The target is a polyketide cyclase from Actinomycetes.

Target sequence: MTDAVEQGSIERELHVDAPPHVVYEVLSRPEHLRRWWPDDARFELVVGARGELMWRNTATGGSATVALTVVDADPPRRITYRSSSAESGSGGQPLLITFELLPERGGTRVRLVQTAFLADRAPSRR

Starting minibinder sequence: MAERVIRARYEHKEDVRRPVRDLVRRYESGSDVFDPDERLSADRIAGNTTDALLVALLAYVESGGEDPEKAKRRGRVAFRLWERRRAR

Backbone model:
């Protein structure tokens, strides 16, 4: 499968006052994710596993579902998700999201990397 | 086209919290989270989405999971920004 011909990355780093293994649990367990990120999360933490994240729109009563794949998992150091909108099948806007965790003075330096594949600019649309 | 990396290291948590707080206020007031006088690029949307996600994580972890609603407000803004880009 060919990745998008254009890509960009957004990188952010911040210190978090919790050790890496705690931060990793927060980033990798569906029961934690649904408390700070999606309204629901369903997947197994196994490389290659597919699942879903879901957001409810309380104004409309509808919901949005985003397909999720666990691309890489190296606890407690790194986890990478690939996500795309389920609305257009598997061909929506894929997004790679990586969290890297390094110990730092009693806490964790979190490096969040979002790799955008620019599918909307790809010539393949009909 | 050249590969781009848009990088920020926040030495002080308030440097990312403050801009995200402003985004949350705009979202919750029913205003468009996009400034009509600014051109929003894919880079800025991705940056704001990433910042909002990072602050949501920060809020959740540092409260020990005791204030998930505060964290979720930031996470929802991150999703809303992503959703707006896709819809346009």
């Amino acid at each position: 499968m060919t990745d998008a011909v254009e890509q960009g990355s957004i990188e952010r780093e911040l210190h978090v006052d919790a050790p890496p293994h705690v931060v990793y649990e927060v980033l990798s367990r569906p029961e934690h994710l649904r408390r700070w990120w999606p309204d629901d999360a369903r997947f197994e933490l196994v490389v290659g596993a597919r699942g879903e994240l879901m957001w409810r729109n309380t104004a409309t009563g509808g919901s949005a579902t985003v397909a999720l794949t666990v691309v890489d998992a190296d606890p407690p150091r790194r986890i990478t998700y690939r996500s795309s909108s389920a609305e257009s099948g598997s061909g929506g806007q894929p997004l790679l999201i990586t969290f890297e965790l390094l110990p730092e003075r009693g806490g964790t330096r979190v490096r969040l990397v979002q790799t955008a594949f620019l599918a909307d600019r790809a010539p393949s649309r009909r | 086209m050249a590969e781009r990396v848009i990088r920020a290291r926040y030495e002080h948590k308030e440097d990312v919290r403050r801009p995200v707080r402003d985004l949350v206020r705009r979202y919750e007031s029913g205003s468009d989270v996009f400034d009509p006088d600014e051109r929003l690029s894919a880079d800025r949307i991705a940056g704001n989405t990433t910042d909002a996600l990072l602050v949501a994580l920060l809020a959740y972890v540092e409260s020990g999971g005791e204030d998930p609603e505060k964290a979720k407000r930031r996470g929802r803004v991150a999703f809303r920004l992503w959703e707006r880009r896709r819809a346009r």

Every structure and binding outcome described here is computed rather than measured.

## Trial 1: Ala8Val

Binder Ala8 pairs its backbone with target Glu11 and Glu13 and rests against target Arg12. What is the verdict on Ala8Val?

Beneficial, by prediction, and it becomes the baseline. Valine keeps the same contacts. Its branched side chain favors strand geometry, so it may steady the pairing between the two proteins.

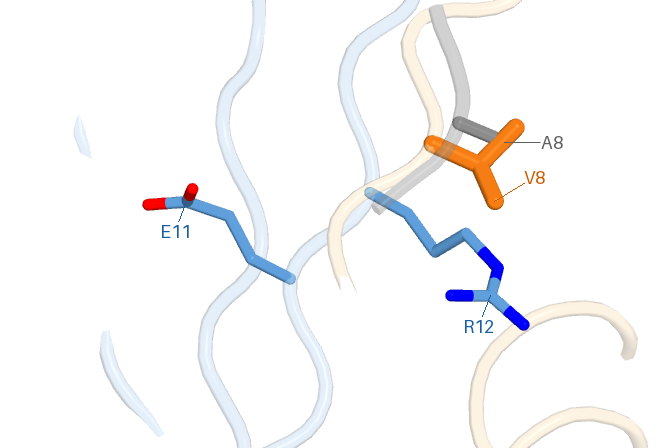
Ala8Val, with the old side chain gray, the new one orange, and target Glu11 and Arg12 blue. In every panel, a dashed line is a polar contact in that particular model; the description keeps to bonds found in a majority of the models.

## Trial 2: Tyr10Lys

Just past the binder's strand, Tyr10 lies against target Arg12 and hydrogen-bonds to it and to the target's Glu13 backbone. Does Tyr10Lys qualify as an improvement?

It doesn't; predicted binding falls sharply. Lysine only grazes target Arg12, Glu13 and Leu14. A positive charge is probably a poor substitute for an aromatic ring beside arginine.

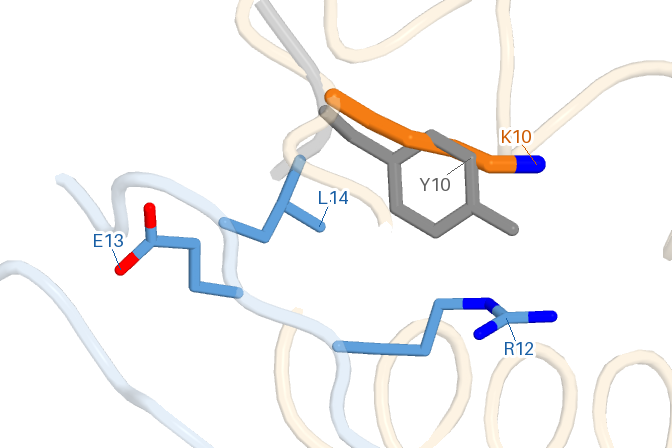
Tyr10Lys beside target Arg12, Glu13 and Leu14.

## Trial 3: Leu57Asp and Leu58Tyr

In the binder's second helix, Leu57 nestles against target Leu27, Trp36 and Phe99, while Leu58 meets target Leu14. Are Leu57Asp and Leu58Tyr good or bad news?

Bad news: predicted binding suffers greatly. The variant cannot be placed reliably, so its contacts are unknown. Burying aspartate's charge among hydrophobic residues is a likely problem, though tyrosine's bulk may contribute.

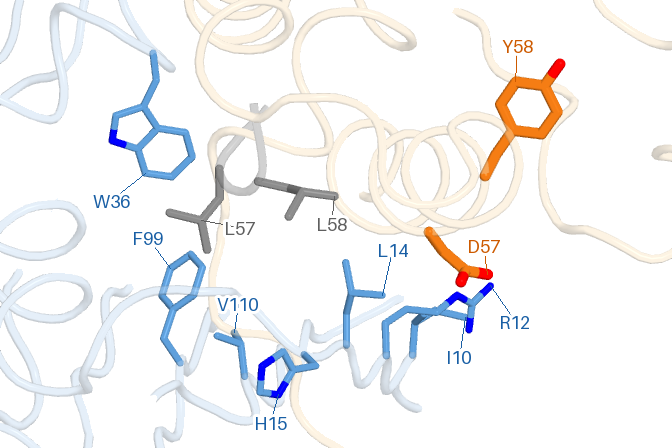
Leu57Asp and Leu58Tyr laid onto the baseline's pose, near target Leu14, Trp36 and Phe99.

## Trial 4: Ala56Leu, Leu57Ala and Leu58Gly

Beside those same leucines, binder Ala56 touches target Trp36. With Ala56Leu, Leu57Ala and Leu58Gly, is binding tightened or loosened?

Greatly loosened, the prediction suggests, and again no trustworthy arrangement emerges. Removing both leucines probably hollows out the interface, while glycine may weaken the helix and the new leucine may crowd its neighbors.

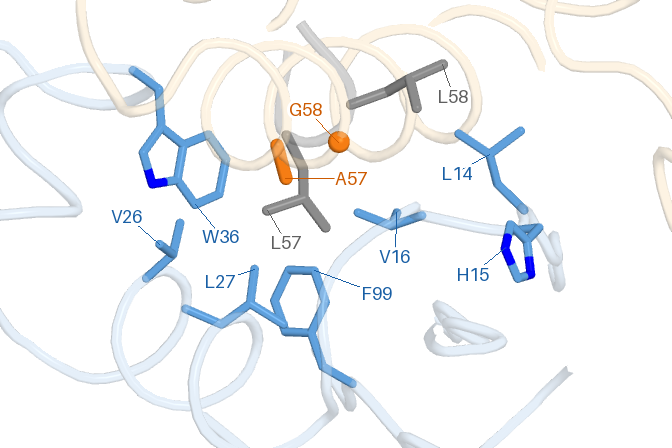
Leu57Ala and Leu58Gly with target Leu14, Leu27, Trp36 and Phe99.

## Trial 5: Gly47Ser and Pro68Ala

Binder Gly47, in the second helix, scarcely reaches target Ile10 and Arg12; binder Pro68, in the third, leans on target Arg35. Is binding up, down or flat after Gly47Ser and Pro68Ala?

Up, as computed, and both join the baseline. Serine adds a hydrogen bond to target Arg12, while alanine preserves proline's contact. The new bond or steadier helices could explain the gain, but neither mutation is tested alone.

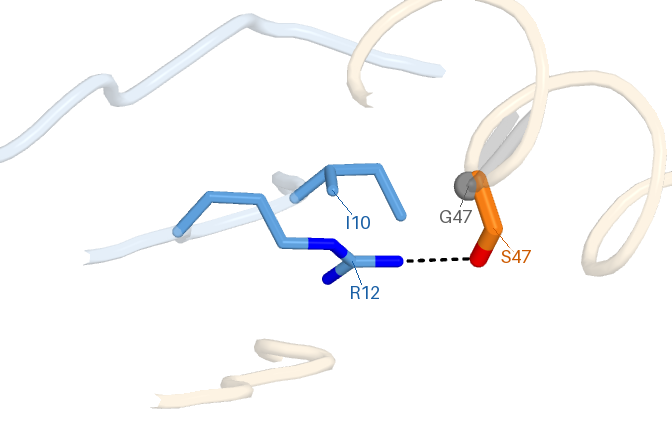
Gly47Ser beside target Ile10 and Arg12.

## Trial 6: Leu57Met and Glu83Lys

Binder Leu57 sits against target Leu27, Trp36 and Phe99, whereas binder Glu83 only brushes target Ala64. What is the verdict on Leu57Met with Glu83Lys?

About neutral in the prediction, so the baseline stays. Methionine touches target Trp36 and Val110, and lysine finds no lasting partner. Another sizable hydrophobic residue seems acceptable at position 57.

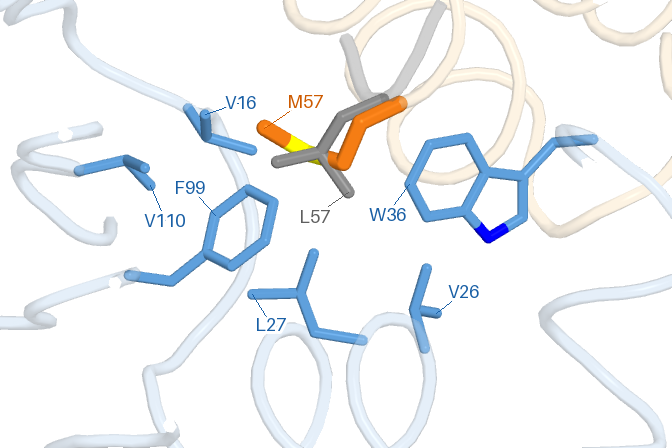
Leu57Met among target Leu27, Trp36, Phe99 and Val110.

## Trial 7: Gly65Ala, Ala68Leu and Trp82Tyr

Target Arg35 hydrogen-bonds to the backbone of binder Gly65 and touches binder Ala68. Binder Trp82 covers target Val66 and Leu95. If only better binding counts, do Gly65Ala, Ala68Leu and Trp82Tyr qualify?

They don't; predicted binding goes down. Leucine still meets target Arg35, but the backbone bond disappears, and tyrosine retains only target Leu95. The loop may need glycine's flexibility, or the smaller ring may cover too little.

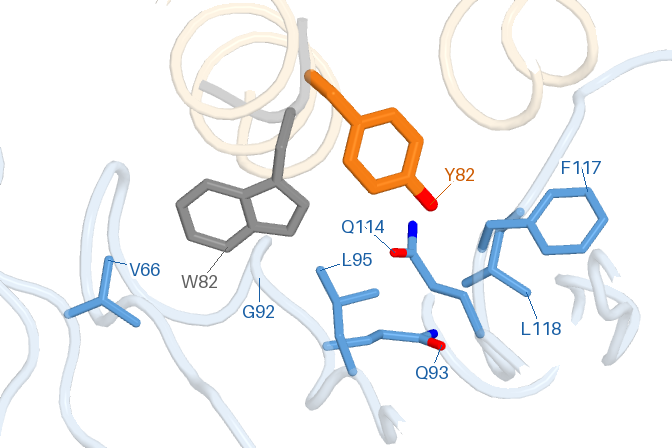
Trp82Tyr near target Val66 and Leu95.

## Trial 8: Val16Ile and Asp51Leu

Binder Val16 skims target Leu14, and binder Asp51 forms a salt bridge with target Arg12. What news do Val16Ile and Asp51Leu bring?

Very bad news for predicted binding. Isoleucine settles against target Leu14, and the new leucine touches target Arg12 but cannot balance its charge. The lost salt bridge is the likeliest cause, although the pair is tested together.

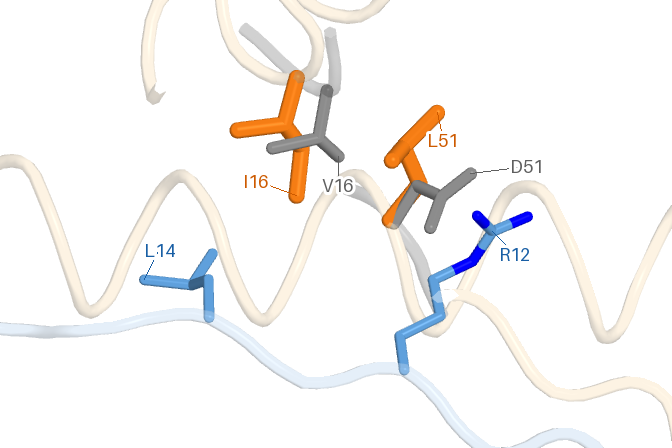
Asp51Leu and Val16Ile with target Arg12 and Leu14.

## Trial 9: Ile6Ser, Arg7Lys and Leu54Val

Binder Ile6 contacts target Ile10 and Leu118, binder Arg7 makes a salt bridge with target Glu11, and binder Leu54 meets target Arg12 and Leu14. Do Ile6Ser, Arg7Lys and Leu54Val tighten or loosen binding?

They loosen it considerably, as modelled. Serine keeps the strand pairing and hydrogen-bonds to target Arg12 but loses the hydrophobic contacts. Lysine drops the salt bridge, while valine keeps leucine's partners. Backbone pairing apparently needs side-chain support.

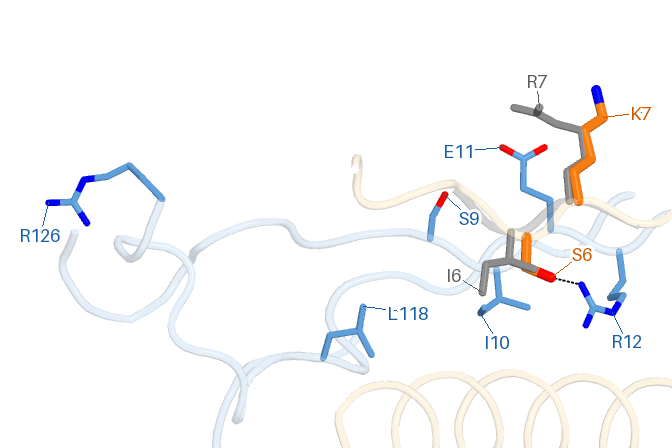
Ile6Ser and Arg7Lys alongside target Ile10, Glu11, Arg12 and Leu118.

## Trial 10: Arg4Phe, Leu54Thr and Arg86His

Binder Arg4 touches target Leu118 and hydrogen-bonds to the target's Ala119 backbone. Binder Leu54 contacts target Arg12 and Leu14, and binder Arg86 grazes target Gln93. Up, down or flat after Arg4Phe, Leu54Thr and Arg86His?

Predicted binding is far down. Phenylalanine spreads over more target surface but loses the bond to Ala119, threonine keeps only target Leu14, and histidine meets target Leu95. The added contacts may not repay the lost bond and a more polar position 54.

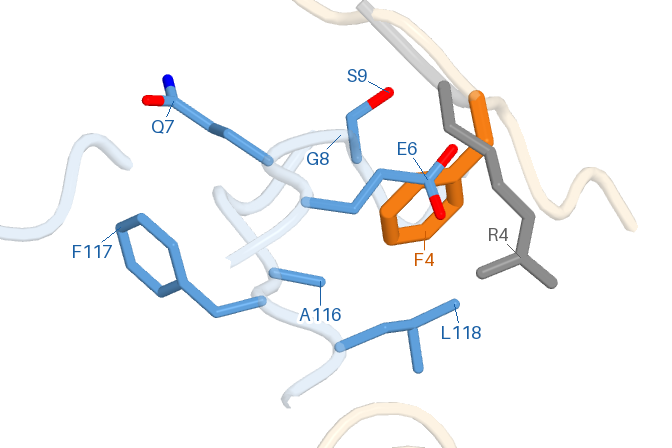
Arg4Phe near target Glu6, Gln7, Gly8, Ala116 and Leu118.

## Trial 11: Glu62Ala

Binder Glu62 lies against target Asp17 and hydrogen-bonds to its backbone, although both are negative. What is the verdict on Glu62Ala?

Detrimental, by prediction. Alanine makes no consistent contact, suggesting that the hydrogen bond and packing outweigh the repulsion between the two acids.

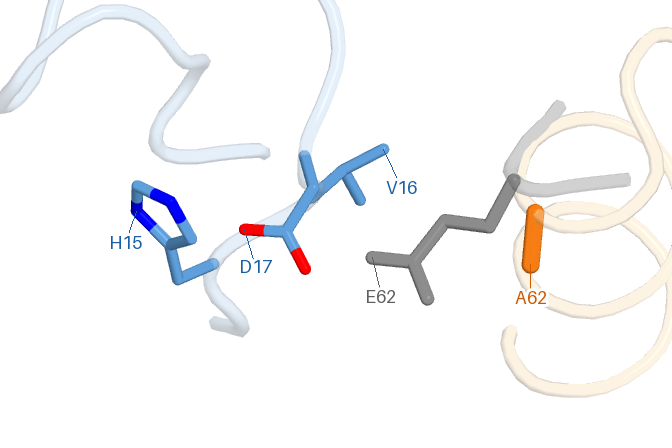
Glu62Ala beside target His15, Val16 and Asp17.

## Trial 12: Arg86Thr

Near the binder's end, Arg86 makes only glancing contact with target Gln93. Does Arg86Thr count as an improvement?

It doesn't; predicted binding is essentially flat, and arginine stays. Threonine just brushes target Ser85 and Leu95, so this position probably contributes little.

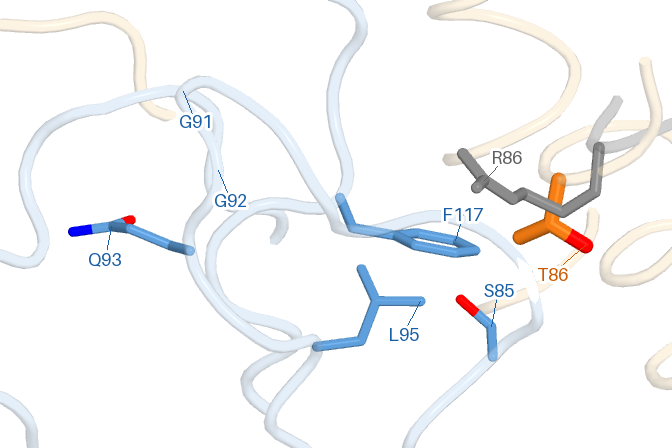
Arg86Thr near target Ser85, Gln93 and Leu95.

## Trial 13: Ile6Arg, Val8Tyr and Leu57Ser

Binder Ile6 touches target Ile10 and Leu118, binder Val8 meets target Arg12, and binder Leu57 reaches target Leu27, Trp36 and Phe99. Are Ile6Arg, Val8Tyr and Leu57Ser good or bad news?

Bad: computed binding drops steeply. Both strand positions keep their backbone pairing, but arginine loses target Leu118, and serine retains only target Trp36. Reduced hydrophobic contact is a plausible cause, consistent with the earlier trials at position 57.

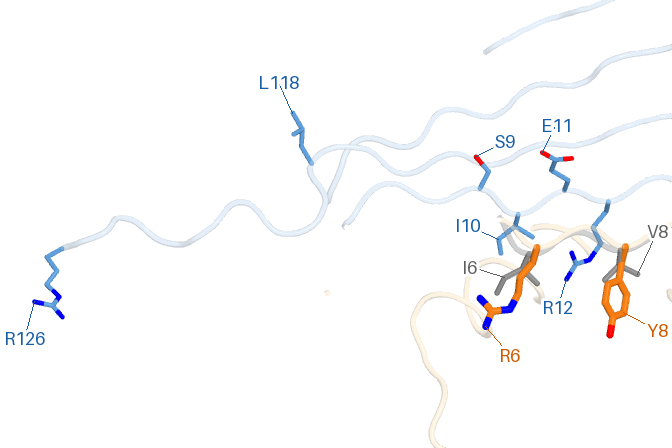
Ile6Arg and Val8Tyr with target Ile10, Arg12 and Leu118.

## Trial 14: Val16Thr and Leu53Met

Binder Val16 lightly contacts target Leu14, while binder Leu53 presses against target Trp36 and Trp37. With Val16Thr and Leu53Met, is binding tighter or looser?

Much looser, going by the prediction. Threonine has no stable partner, methionine additionally reaches target Phe99 and Leu112, and the binder shifts. The longer side chain may push it out of position, though threonine could also unsettle the first helix.

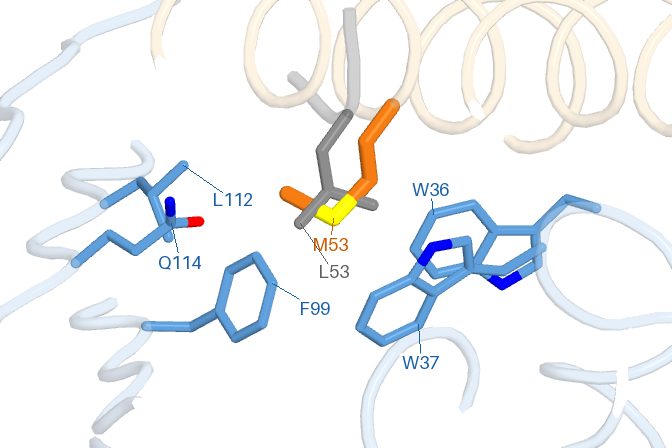
Leu53Met among target Trp36, Trp37, Phe99 and Leu112.

## Trial 15: Asp37Phe, Leu58Met and Glu62Asp

The binder's loop residue Asp37 has no regular target partner. Binder Leu58 touches target Leu14 and Val16, and binder Glu62 hydrogen-bonds to the target's Asp17 backbone. Up, down or flat after Asp37Phe, Leu58Met and Glu62Asp?

Predicted binding is up, and all three enter the baseline. Methionine and aspartate keep their predecessors' partners, and phenylalanine gains none. Contacts elsewhere come and go without clearly explaining the improvement.

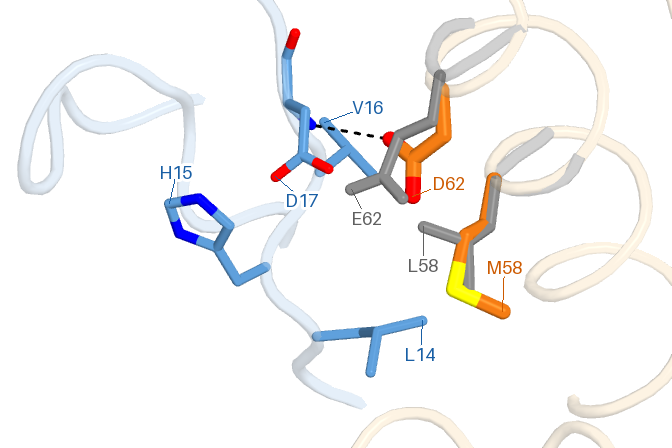
Glu62Asp and Leu58Met beside target Leu14, Val16 and Asp17.

## Trial 16: Met1Gly and Glu83Gln

Binder Met1 makes no persistent contact, and binder Glu83 hardly reaches target Ala64. What is the verdict on Met1Gly with Glu83Gln?

Roughly neutral, as computed, so neither is kept. The replacements are just as detached, which probably explains why they matter so little.

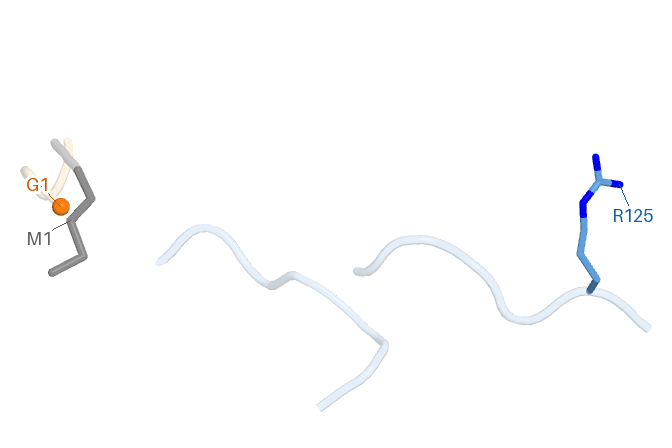
Met1Gly with target Arg125.

## Trial 17: Ala68Phe, Phe79Asn and Glu83Leu

In the third helix, binder Ala68 meets target Arg35, binder Phe79 covers target Trp55, Ala64 and Val66, and binder Glu83 skims that same alanine. Do Ala68Phe, Phe79Asn and Glu83Leu qualify as a gain?

They don't; predicted binding falls a long way. The new phenylalanine and leucine touch target Arg35 and Ala64, respectively. Asparagine hydrogen-bonds to target Trp37 and Trp55 but leaves Ala64 and Val66. Polar bonds may not replace aromatic coverage, and bulk at position 68 may also hurt.

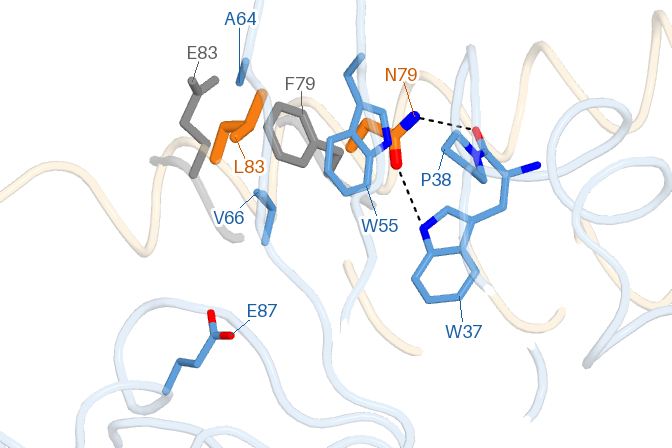
Phe79Asn and Glu83Leu near target Trp37, Trp55, Ala64 and Val66.

## Trial 18: Thr50Phe and Leu53Ser

Binder Thr50 fits against target Ile10, Arg12 and Leu112 and hydrogen-bonds to target Gln114. Binder Leu53 meets target Trp36, Trp37 and Leu112. What is the news on Thr50Phe with Leu53Ser?

Predicted binding suffers badly. Phenylalanine loses the hydrogen bond, and serine scarcely reaches the tryptophans. The pair probably crowds one site while leaving a gap at the next.

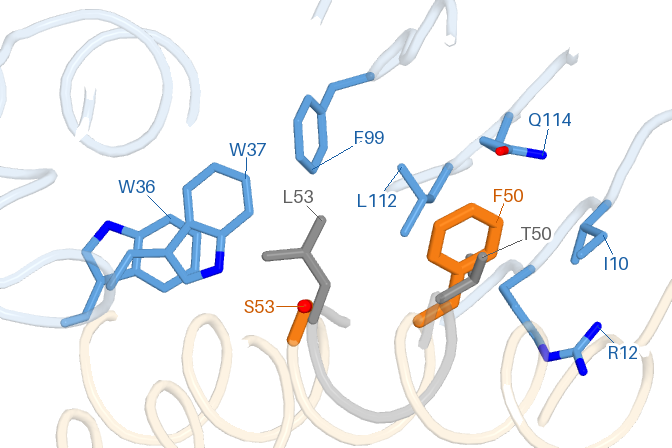
Thr50Phe and Leu53Ser with target Ile10, Trp36, Trp37, Leu112 and Gln114.

## Trial 19: Leu53Arg and Leu54Met

Binder Leu53 rests on the same tryptophans and target Leu112, while binder Leu54 touches target Leu14. Do Leu53Arg and Leu54Met tighten or loosen binding?

They loosen it greatly in the prediction. Arginine keeps target Trp37 and hydrogen-bonds to target Gln114 but loses Trp36 and Leu112. Methionine extends to target Arg12, Val110 and Leu112. A charge in this hydrophobic patch is the likelier problem, though methionine is not tested separately.

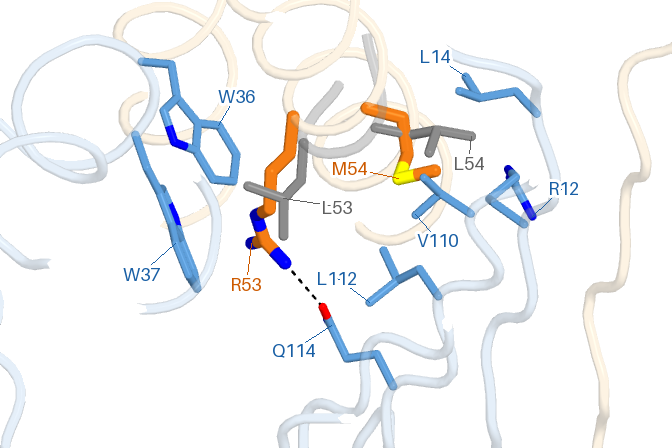
Leu53Arg and Leu54Met among target Leu14, Trp36, Trp37, Leu112 and Gln114.

## Which design comes out best?

The design from trial 15 is predicted to bind far better than the start, with a confidently modelled interface. It carries Ala8Val, Asp37Phe, Gly47Ser, Leu58Met, Glu62Asp and Pro68Ala.

Final sequence: MAERVIRVRYEHKEDVRRPVRDLVRRYESGSDVFDPFERLSADRIASNTTDALLVALMAYVDSGGEDAEKAKRRGRVAFRLWERRRAR

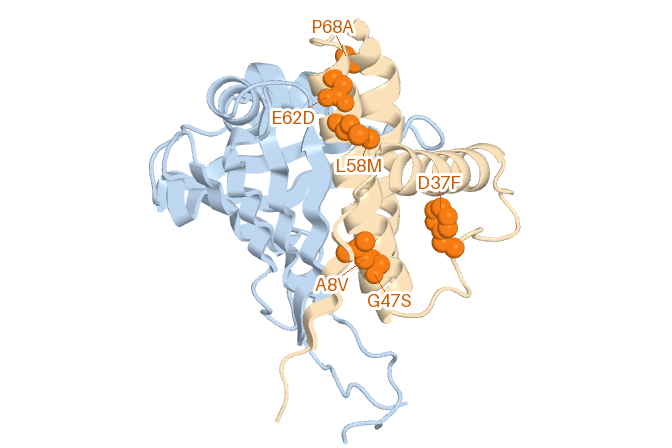
The final complex, with the target pale blue, the binder pale orange and side chains that differ from the start as orange spheres.

## What does this target want from a binder?

The predictions favor a binder strand paired with target Ser9 through Glu13, with isoleucine at position 6 and valine at 8. Around target Arg12, they favor the binder's aromatic Tyr10, acidic Asp51 and small, polar Ser47. Binder Thr50 supplies a hydrogen bond to target Gln114, and an acid at position 62 supplies one to the target's Asp17 backbone.

The hydrophobic surface around target Leu14 and Trp36 is best served by binder leucines at 53 and 54, with leucine or methionine at 57 and 58. The favored designs also keep binder Phe79 and Trp82 over target Val66, and binder Gly65 and a small residue at 68 beside target Arg35.

Many of these preferences are inferred from combined mutations. Taken together, the predictions argue against putting charged or small residues in the hydrophobic center, removing the partners of target Arg12, and assuming that more contacts make a better fit.